# A nanobody against a heavy metal transporter, mutation by mutation

Let's begin with the starting design, a nanobody of 126 residues: QVQLQESGGGLVMTGGSLRLSCAVSGRIPDNIVMAWFRQAPGKEREFVSGMFWDYGISYSADSVKDRFTISRDKTKNTVYLQMNSLKPEDTAVYYCAALDPTRIFEVDSPEGYDYWGQGTQVTVSS

Its target is a heavy metal transporter from Betaproteobacteria, or possibly one domain of it: MVTFEVKGMTCGHCAGLITKALKDLDSAAKVTIDIEQHLVSVVPIEATVEELQEAIVEAGYTQMPMV

Predicted structure:
Amino acid sequence: MVTFEVKGMTCGHCAGLITKALKDLDSAAKVTIDIEQHLVSVVPIEATVEELQEAIVEAGYTQMPMV
Amino acid sequence: QVQLQESGGGLVMTGGSLRLSCAVSGRIPDNIVMAWFRQAPGKEREFVSGMFWDYGISYSADSVKDRFTISRDKTKNTVYLQMNSLKPEDTAVYYCAALDPTRIFEVDSPEGYDYWGQGTQVTVSS
Repeated sequence: MVTFEVKGMTCGHCAGLITKALKDLDSAAKVTIDIEQHLVSVVPIEATVEELQEAIVEAGYTQMPMV
Repeated sequence: QVQLQESGGGLVMTGGSLRLSCAVSGRIPDNIVMAWFRQAPGKEREFVSGMFWDYGISYSADSVKDRFTISRDKTKNTVYLQMNSLKPEDTAVYYCAALDPTRIFEVDSPEGYDYWGQGTQVTVSS
């Protein structure tokens, strides 16, 4: 499981774009959203962490991996 | 509270099409997420397709993404599921579901959805 902080994800629209980008990349991945804390957690099936990061950036958002 | 009512289920031949409707009523949150789930006999409820309502951003299970399309009509407060190229394995009770994303949620898990319709039966025959 990889968790990203996406400070730009402040509403359902942002969450929707990020969800679509991640599910388009890895349709079997488990995606969990916390809008209040600006967190996106992913359990990937096919994608690498780098591919997940790139998908979030391509959707128009900066992200910071959580330690 | 959000209330959901499905319609449009029925019997259809393999290769046919159906459109399900889900009427949404009550106090509808601005950021509501809508989804369709289905449950075949003896199986667990599985995710079909979901939508972030306000901007119509959708996502679908891999097994249906090229055959089923989720959509909505904001003036009628209605979510649709257009099902094409139907197969016998699509036979199930189809549920409309909703969540208010004010808490942590998994986007394709039934446990994340707070509001459910009664279900509508879809039967696909050979």

Every structure and binding effect here is a model prediction, and none is an experimental finding. Residues are numbered sequentially along each chain, with no antibody numbering scheme.

The binder sits against a helix and a neighbouring strand. CDR2 covers the helix: F52 rests on the target's A15, G16 and T19, Y55 on H13, I57 on H13, G16, L17 and K20, and Y59 on T19. CDR3 follows the strand, where F105 and V107 form backbone hydrogen bonds with the target's I33 and V31. Around them, the binder's I104 touches D34, E106 touches K30, D108 forms a salt bridge with K23, and framework residue D62 meets S27.

Mutations are always in the binder, and each step is compared with the best design so far.

## Step 1: I57Q and Y59M

Following I57Q and Y59M, the binder is predicted to bind less tightly. Both replace CDR2 side chains that lie on the target helix, and the variant has no reliable placement. A polar glutamine and a flexible methionine may cover that surface less well than isoleucine and a ring, though we cannot separate their effects. We keep the starting design.

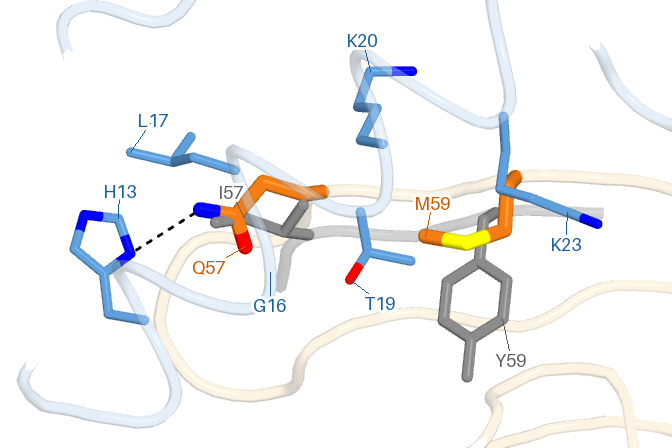
I57Q and Y59M near the target's H13, G16, L17, T19, K20 and K23, with old side chains gray, new ones orange and target residues blue. Only one of the repeated predictions is pictured each time, with dashes for its possible hydrogen bonds; the text follows the consensus of the predictions, so the two can differ.

## Step 2: D114Q

With D114Q in place, predicted binding is about the same. Neither side chain holds a lasting contact from this CDR3 position, which may be why removing the charge matters little. Elsewhere, F105 gains the target's I35 while E106 loses K30. The starting design stays.

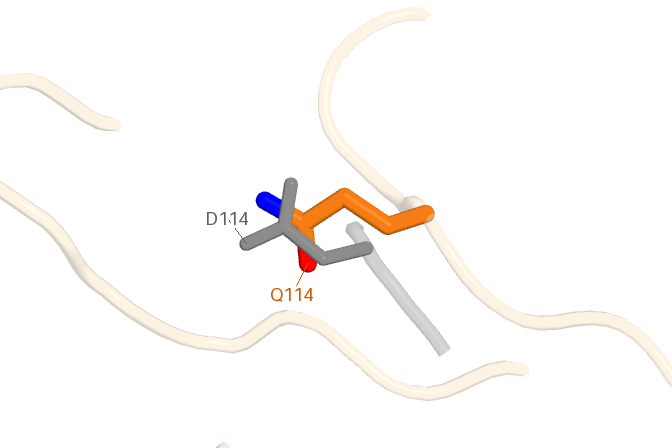
D114Q, with no target residue near enough to be drawn.

## Step 3: D108S

The computed outcome of D108S is a large improvement. The salt bridge to the target's K23 becomes a hydrogen bond from serine. Nearby, E106 now lies against the target's V31 and hydrogen-bonds to its backbone, and V107 reaches K23. An exposed salt bridge often gains little over contact with water, and the smaller, neutral serine may let CDR3 settle better along the strand. We carry D108S forward.

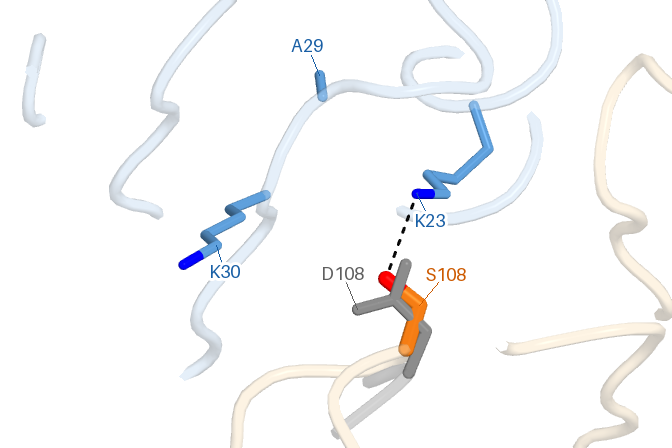
D108S with the target's K23, A29 and K30.

## Step 4: S58I and S109R

After S58I and S109R, we expect much weaker binding. The serines, in CDR2 and CDR3, only graze the target's K20 and K30 respectively, yet replacing them leaves no dependable pose. Added bulk could be responsible, as could a positive arginine beside K30. We keep neither mutation.

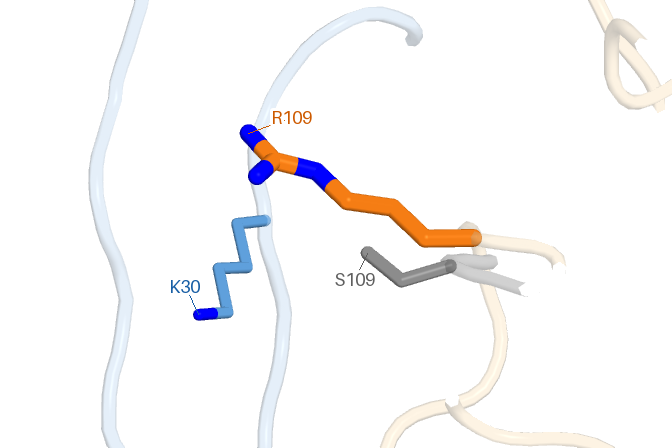
S109R beside the target's K30.

## Step 5: F52S and F105Y

With F52S and F105Y, the binder is modelled as binding far worse, and its position becomes uncertain. Serine removes the ring that covers the target's A15, G16 and T19. Tyrosine adds a hydroxyl to the ring lying on the target's I33. Either could spoil a largely nonpolar fit, and both are dropped.

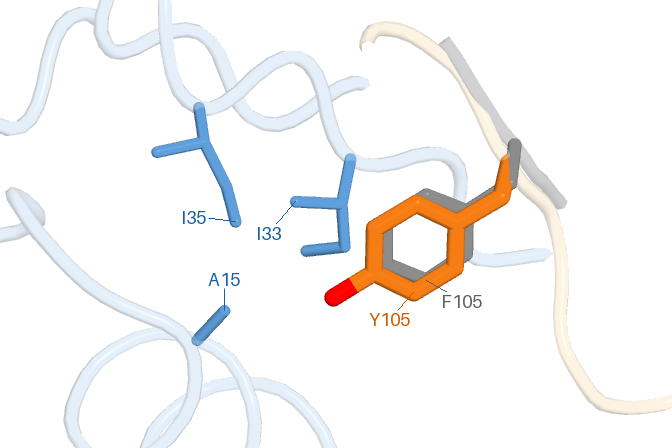
F105Y near the target's A15, I33 and I35.

## Step 6: I57N

The predicted result of I57N is a large loss. Isoleucine lies across the target's G16, L17 and K20, whereas the asparagine variant cannot be placed with confidence. This mutation comes alone, so we can tie the loss to position 57. Together with the glutamine in step 1, it suggests that this part of the helix wants a hydrophobic partner. I57 stays.

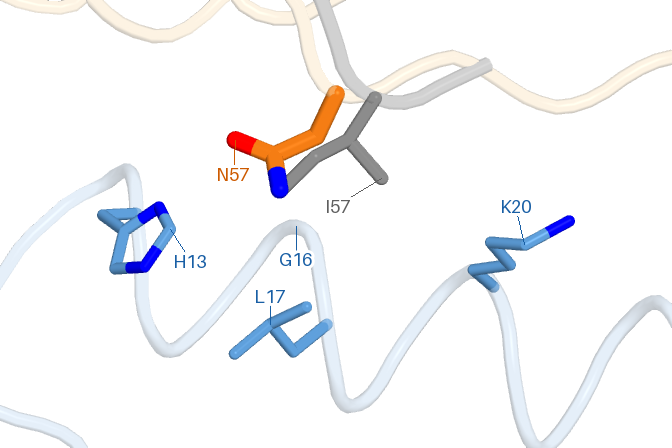
I57N with the target's H13, G16, L17 and K20.

## Step 7: Y59F and F105N

Following Y59F and F105N, predicted binding is much weaker. F59 keeps the tyrosine's contacts with the target's T19 and K23 and adds K20. N105 keeps the backbone hydrogen bond to I33 but no longer packs against that residue, and V107 comes away from T19 and K23. New contacts, from I57 to the target's H13 and from S108 to the A29 backbone, do not compensate. Losing the ring at 105 is the likelier cause, though it is not tested alone. We discard the pair.

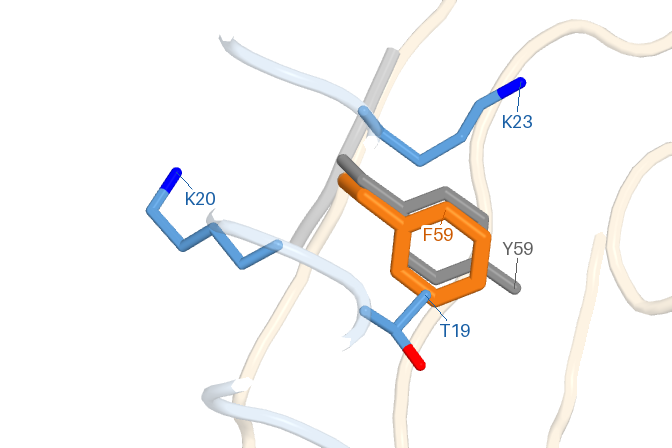
Y59F with the target's T19, K20 and K23.

## Step 8: Y55R and Y59K

With Y55R and Y59K in place, the binder is expected to bind far worse. The tyrosines cover the target's G12 and H13 at one end of the helix, and T19 and K23 further along. Without them, no convincing pose emerges. Flexible, positive side chains seem poor substitutes for flat rings on a helix that already carries K20 and K23. Both tyrosines stay.

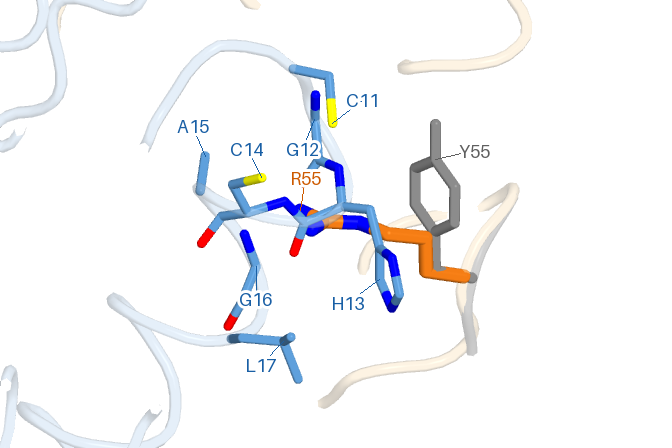
Y55R, with the variant laid onto the earlier design's pose, near the target's residues C11 through L17.

## Step 9: S58R

The computed effect of S58R is a loss. Arginine, like serine, only brushes the target's K20, so the differences lie elsewhere. The binder's R103 gains a salt bridge with D34 and contact with E36, and I57 reaches H13, but V107 loses T19 and K23. CDR3 may be seated less well, although the contacts do not show why. We keep S58.

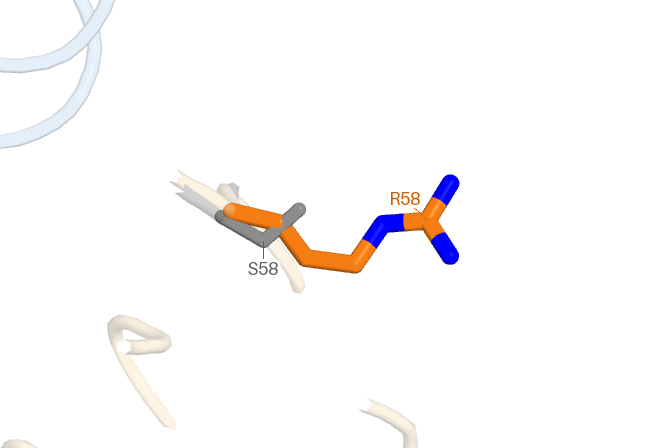
S58R, with no target residue close enough to appear.

## Step 10: F52S and E106I

After F52S and E106I, the prediction is for much weaker binding, with no trustworthy pose. The ring over the target's A15, G16 and T19 is gone again. So is the glutamate that lies along K30 and V31, and isoleucine has no side-chain group to replace its hydrogen bond. F52S now appears in two large losses, which casts suspicion on it without isolating it. Neither mutation is kept.

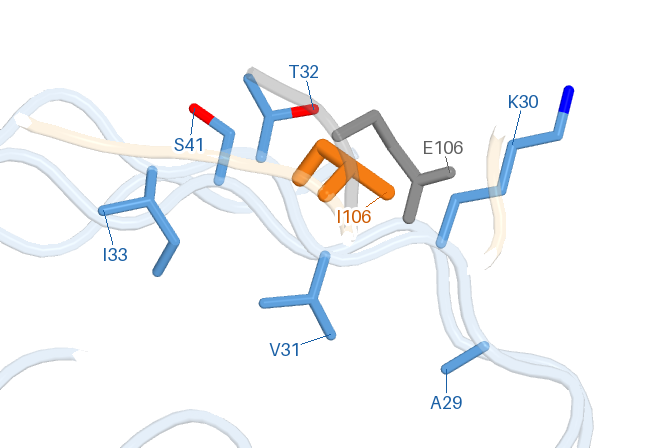
E106I, with the variant laid onto the earlier design's pose, near the target's A29 through I33 and S41.

## Step 11: W53Y and I104T

With W53Y and I104T, the binder is predicted to bind better. Position 53 in CDR2 has no stable target contact with either ring. At 104, threonine keeps isoleucine's contact with the target's D34 and adds a hydrogen bond to it. A hydroxyl is a natural partner for a carboxylate, which offers an explanation, but W53Y could contribute indirectly. Both join D108S in the best design so far.

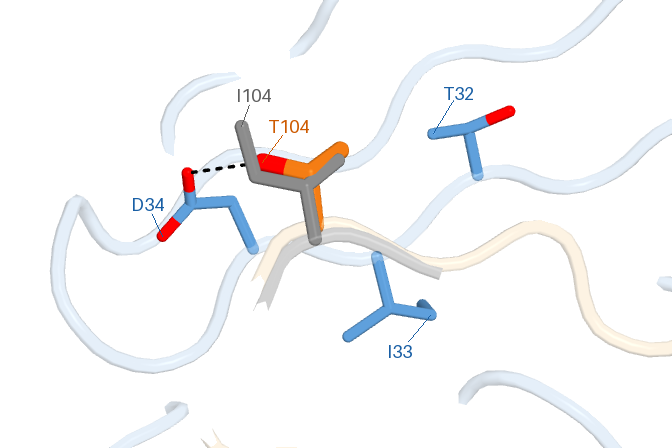
I104T with the target's T32, I33 and D34.

## Step 12: E106D

The modelled outcome of E106D is a loss. Aspartate still touches the target's K30 but gives up the packing on V31 and the hydrogen bond to its backbone. V107 also trades contact with K23 for V31. The charge is unchanged and the side chain is one carbon shorter, so reach appears to matter here. E106 stays.

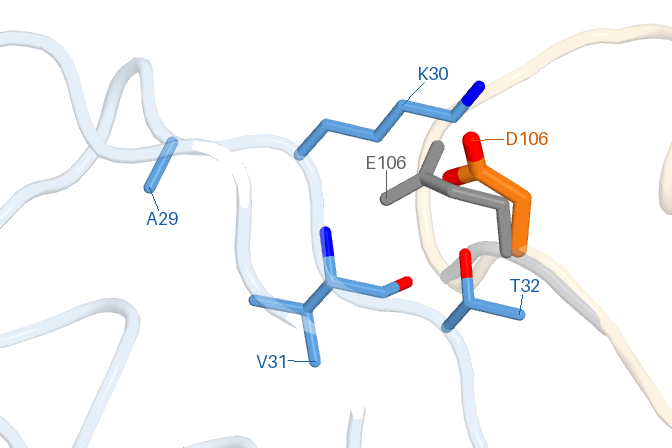
E106D with the target's A29, K30, V31 and T32.

## Step 13: V107A

Following V107A, the binder is expected to bind far less tightly. Valine rests on the target's T19 and K23 while its backbone pairs with V31. Alanine hardly reaches T19 or V31, and the backbone hydrogen bond disappears too. T104 also loses its packing on D34, though F105 gains I35. Valine's branched side chain probably fills the space between helix and strand and steadies the pairing. We keep V107.

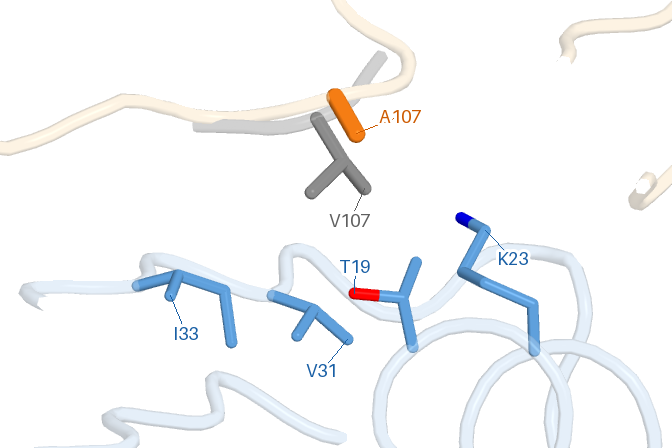
V107A with the target's T19, K23, V31 and I33.

## Step 14: R103G and E111S

With R103G and E111S in place, predicted binding improves. Neither CDR3 position makes a firm contact: arginine skims the target's I33, glycine skims I33, D34 and I35, and 111 has no lasting partner before or after. F105 gains I35 and E106 gains T32, while T104 loses its packing on D34 and V107 loses K23. Glycine may let the loop adjust to the strand, but we cannot assign the gain to either mutation. We carry both forward.

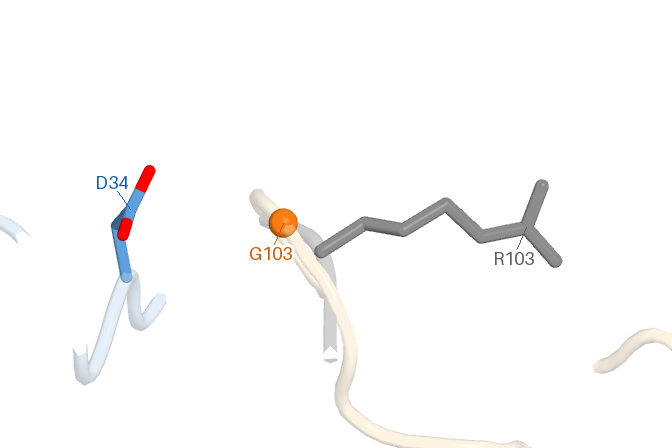
R103G near the target's D34.

## Step 15: S108D

The computed result of S108D is a loss. Aspartate restores the salt bridge to the target's K23, touches K30 and hydrogen-bonds to the V31 backbone. Meanwhile, E106 loses that same backbone bond and its packing on K30 and V31. The two acidic side chains seem to compete for one site, which fits what we see in step 3. S108 stays.

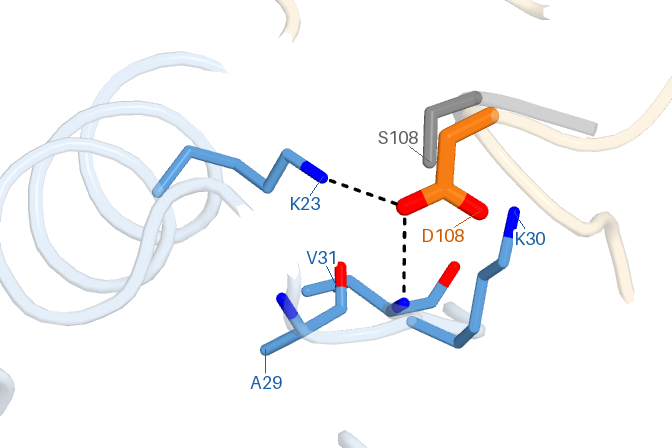
S108D with the target's K23, A29, K30 and V31.

## Step 16: Y55F and S109N

After Y55F and S109N, we expect weaker binding. F55 covers the target's G12 and H13 as tyrosine does. S109, however, now hydrogen-bonds to K30 in the best design so far, and asparagine makes no steady contact there. E106 also loses its hold on the target's V31, and I57 loses H13. This points toward position 109 without clearing Y55F. We keep neither.

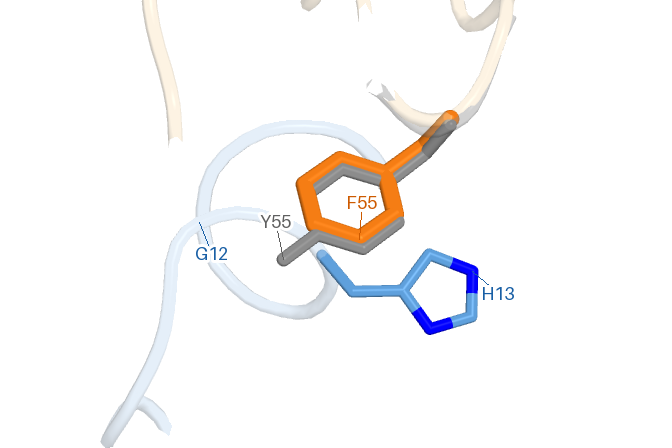
Y55F with the target's G12 and H13.

## Step 17: G103R and E106D

With G103R and E106D, the binder is modelled as binding worse. Arginine only skims the target's I33, and D106 retains K30 but loses V31, T32 and the backbone hydrogen bond. T104 regains packing on D34, while I57 loses H13 and F105 loses I35. Since E106D is unfavorable alone in step 12, we learn little about position 103. Both are dropped.

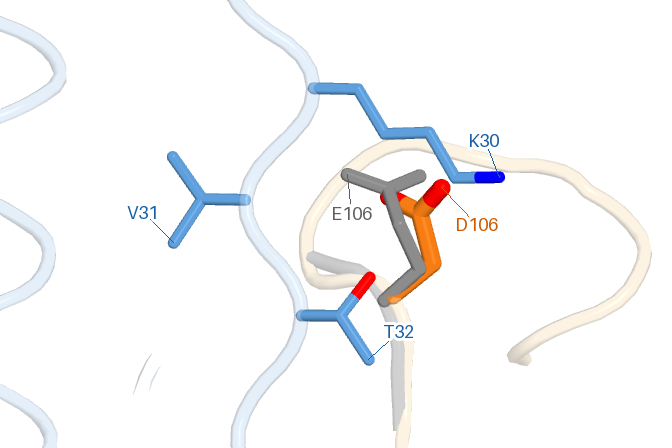
E106D with the target's K30, V31 and T32.

## What this target wants

The best design overall comes from step 14 and carries W53Y, R103G, I104T, D108S and E111S: QVQLQESGGGLVMTGGSLRLSCAVSGRIPDNIVMAWFRQAPGKEREFVSGMFYDYGISYSADSVKDRFTISRDKTKNTVYLQMNSLKPEDTAVYYCAALDPTGTFEVSSPSGYDYWGQGTQVTVSS

It is predicted to bind far better than the starting design, with a confidently modelled interface.

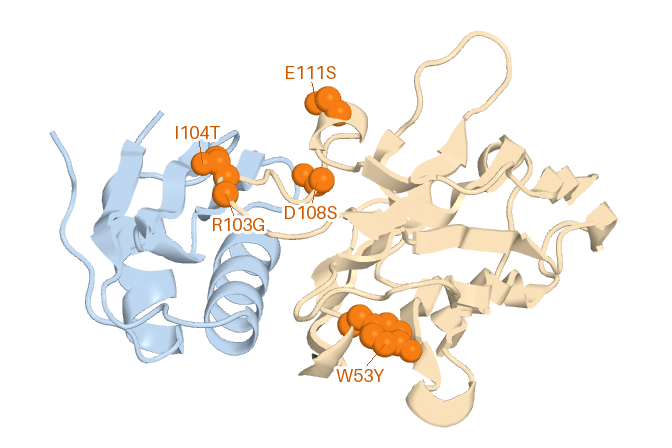
The whole final complex, with the target pale blue, the binder pale orange and side chains that differ from the start as orange spheres.

On the target's helix, the predictions favor a hydrophobic and aromatic cover from CDR2. The clearest case is the binder's I57, across H13, G16, L17 and K20. Rings at 52, 55 and 59 accompany it, though they are only tested in paired mutations.

Along the target's strand, they favor backbone pairing supported by well-fitted side chains: F105 against I33 and I35, V107 against T19 while pairing with V31, and a glutamate at 106 long enough to reach the V31 backbone. At the edges, the favored design uses small hydroxyl-bearing residues, with T104 bonding to the target's D34, S108 to K23 and S109 to K30. Of these three, only S108 is supported by single mutations.

The predictions argue against a polar amide at 57, shorter side chains at 106 or 107, arginine at 58 and, less directly, losing the CDR2 rings or the ring at 105. They also disfavor aspartate at 108, where a salt bridge to the target's lysine appears to be worth less than a well-seated CDR3.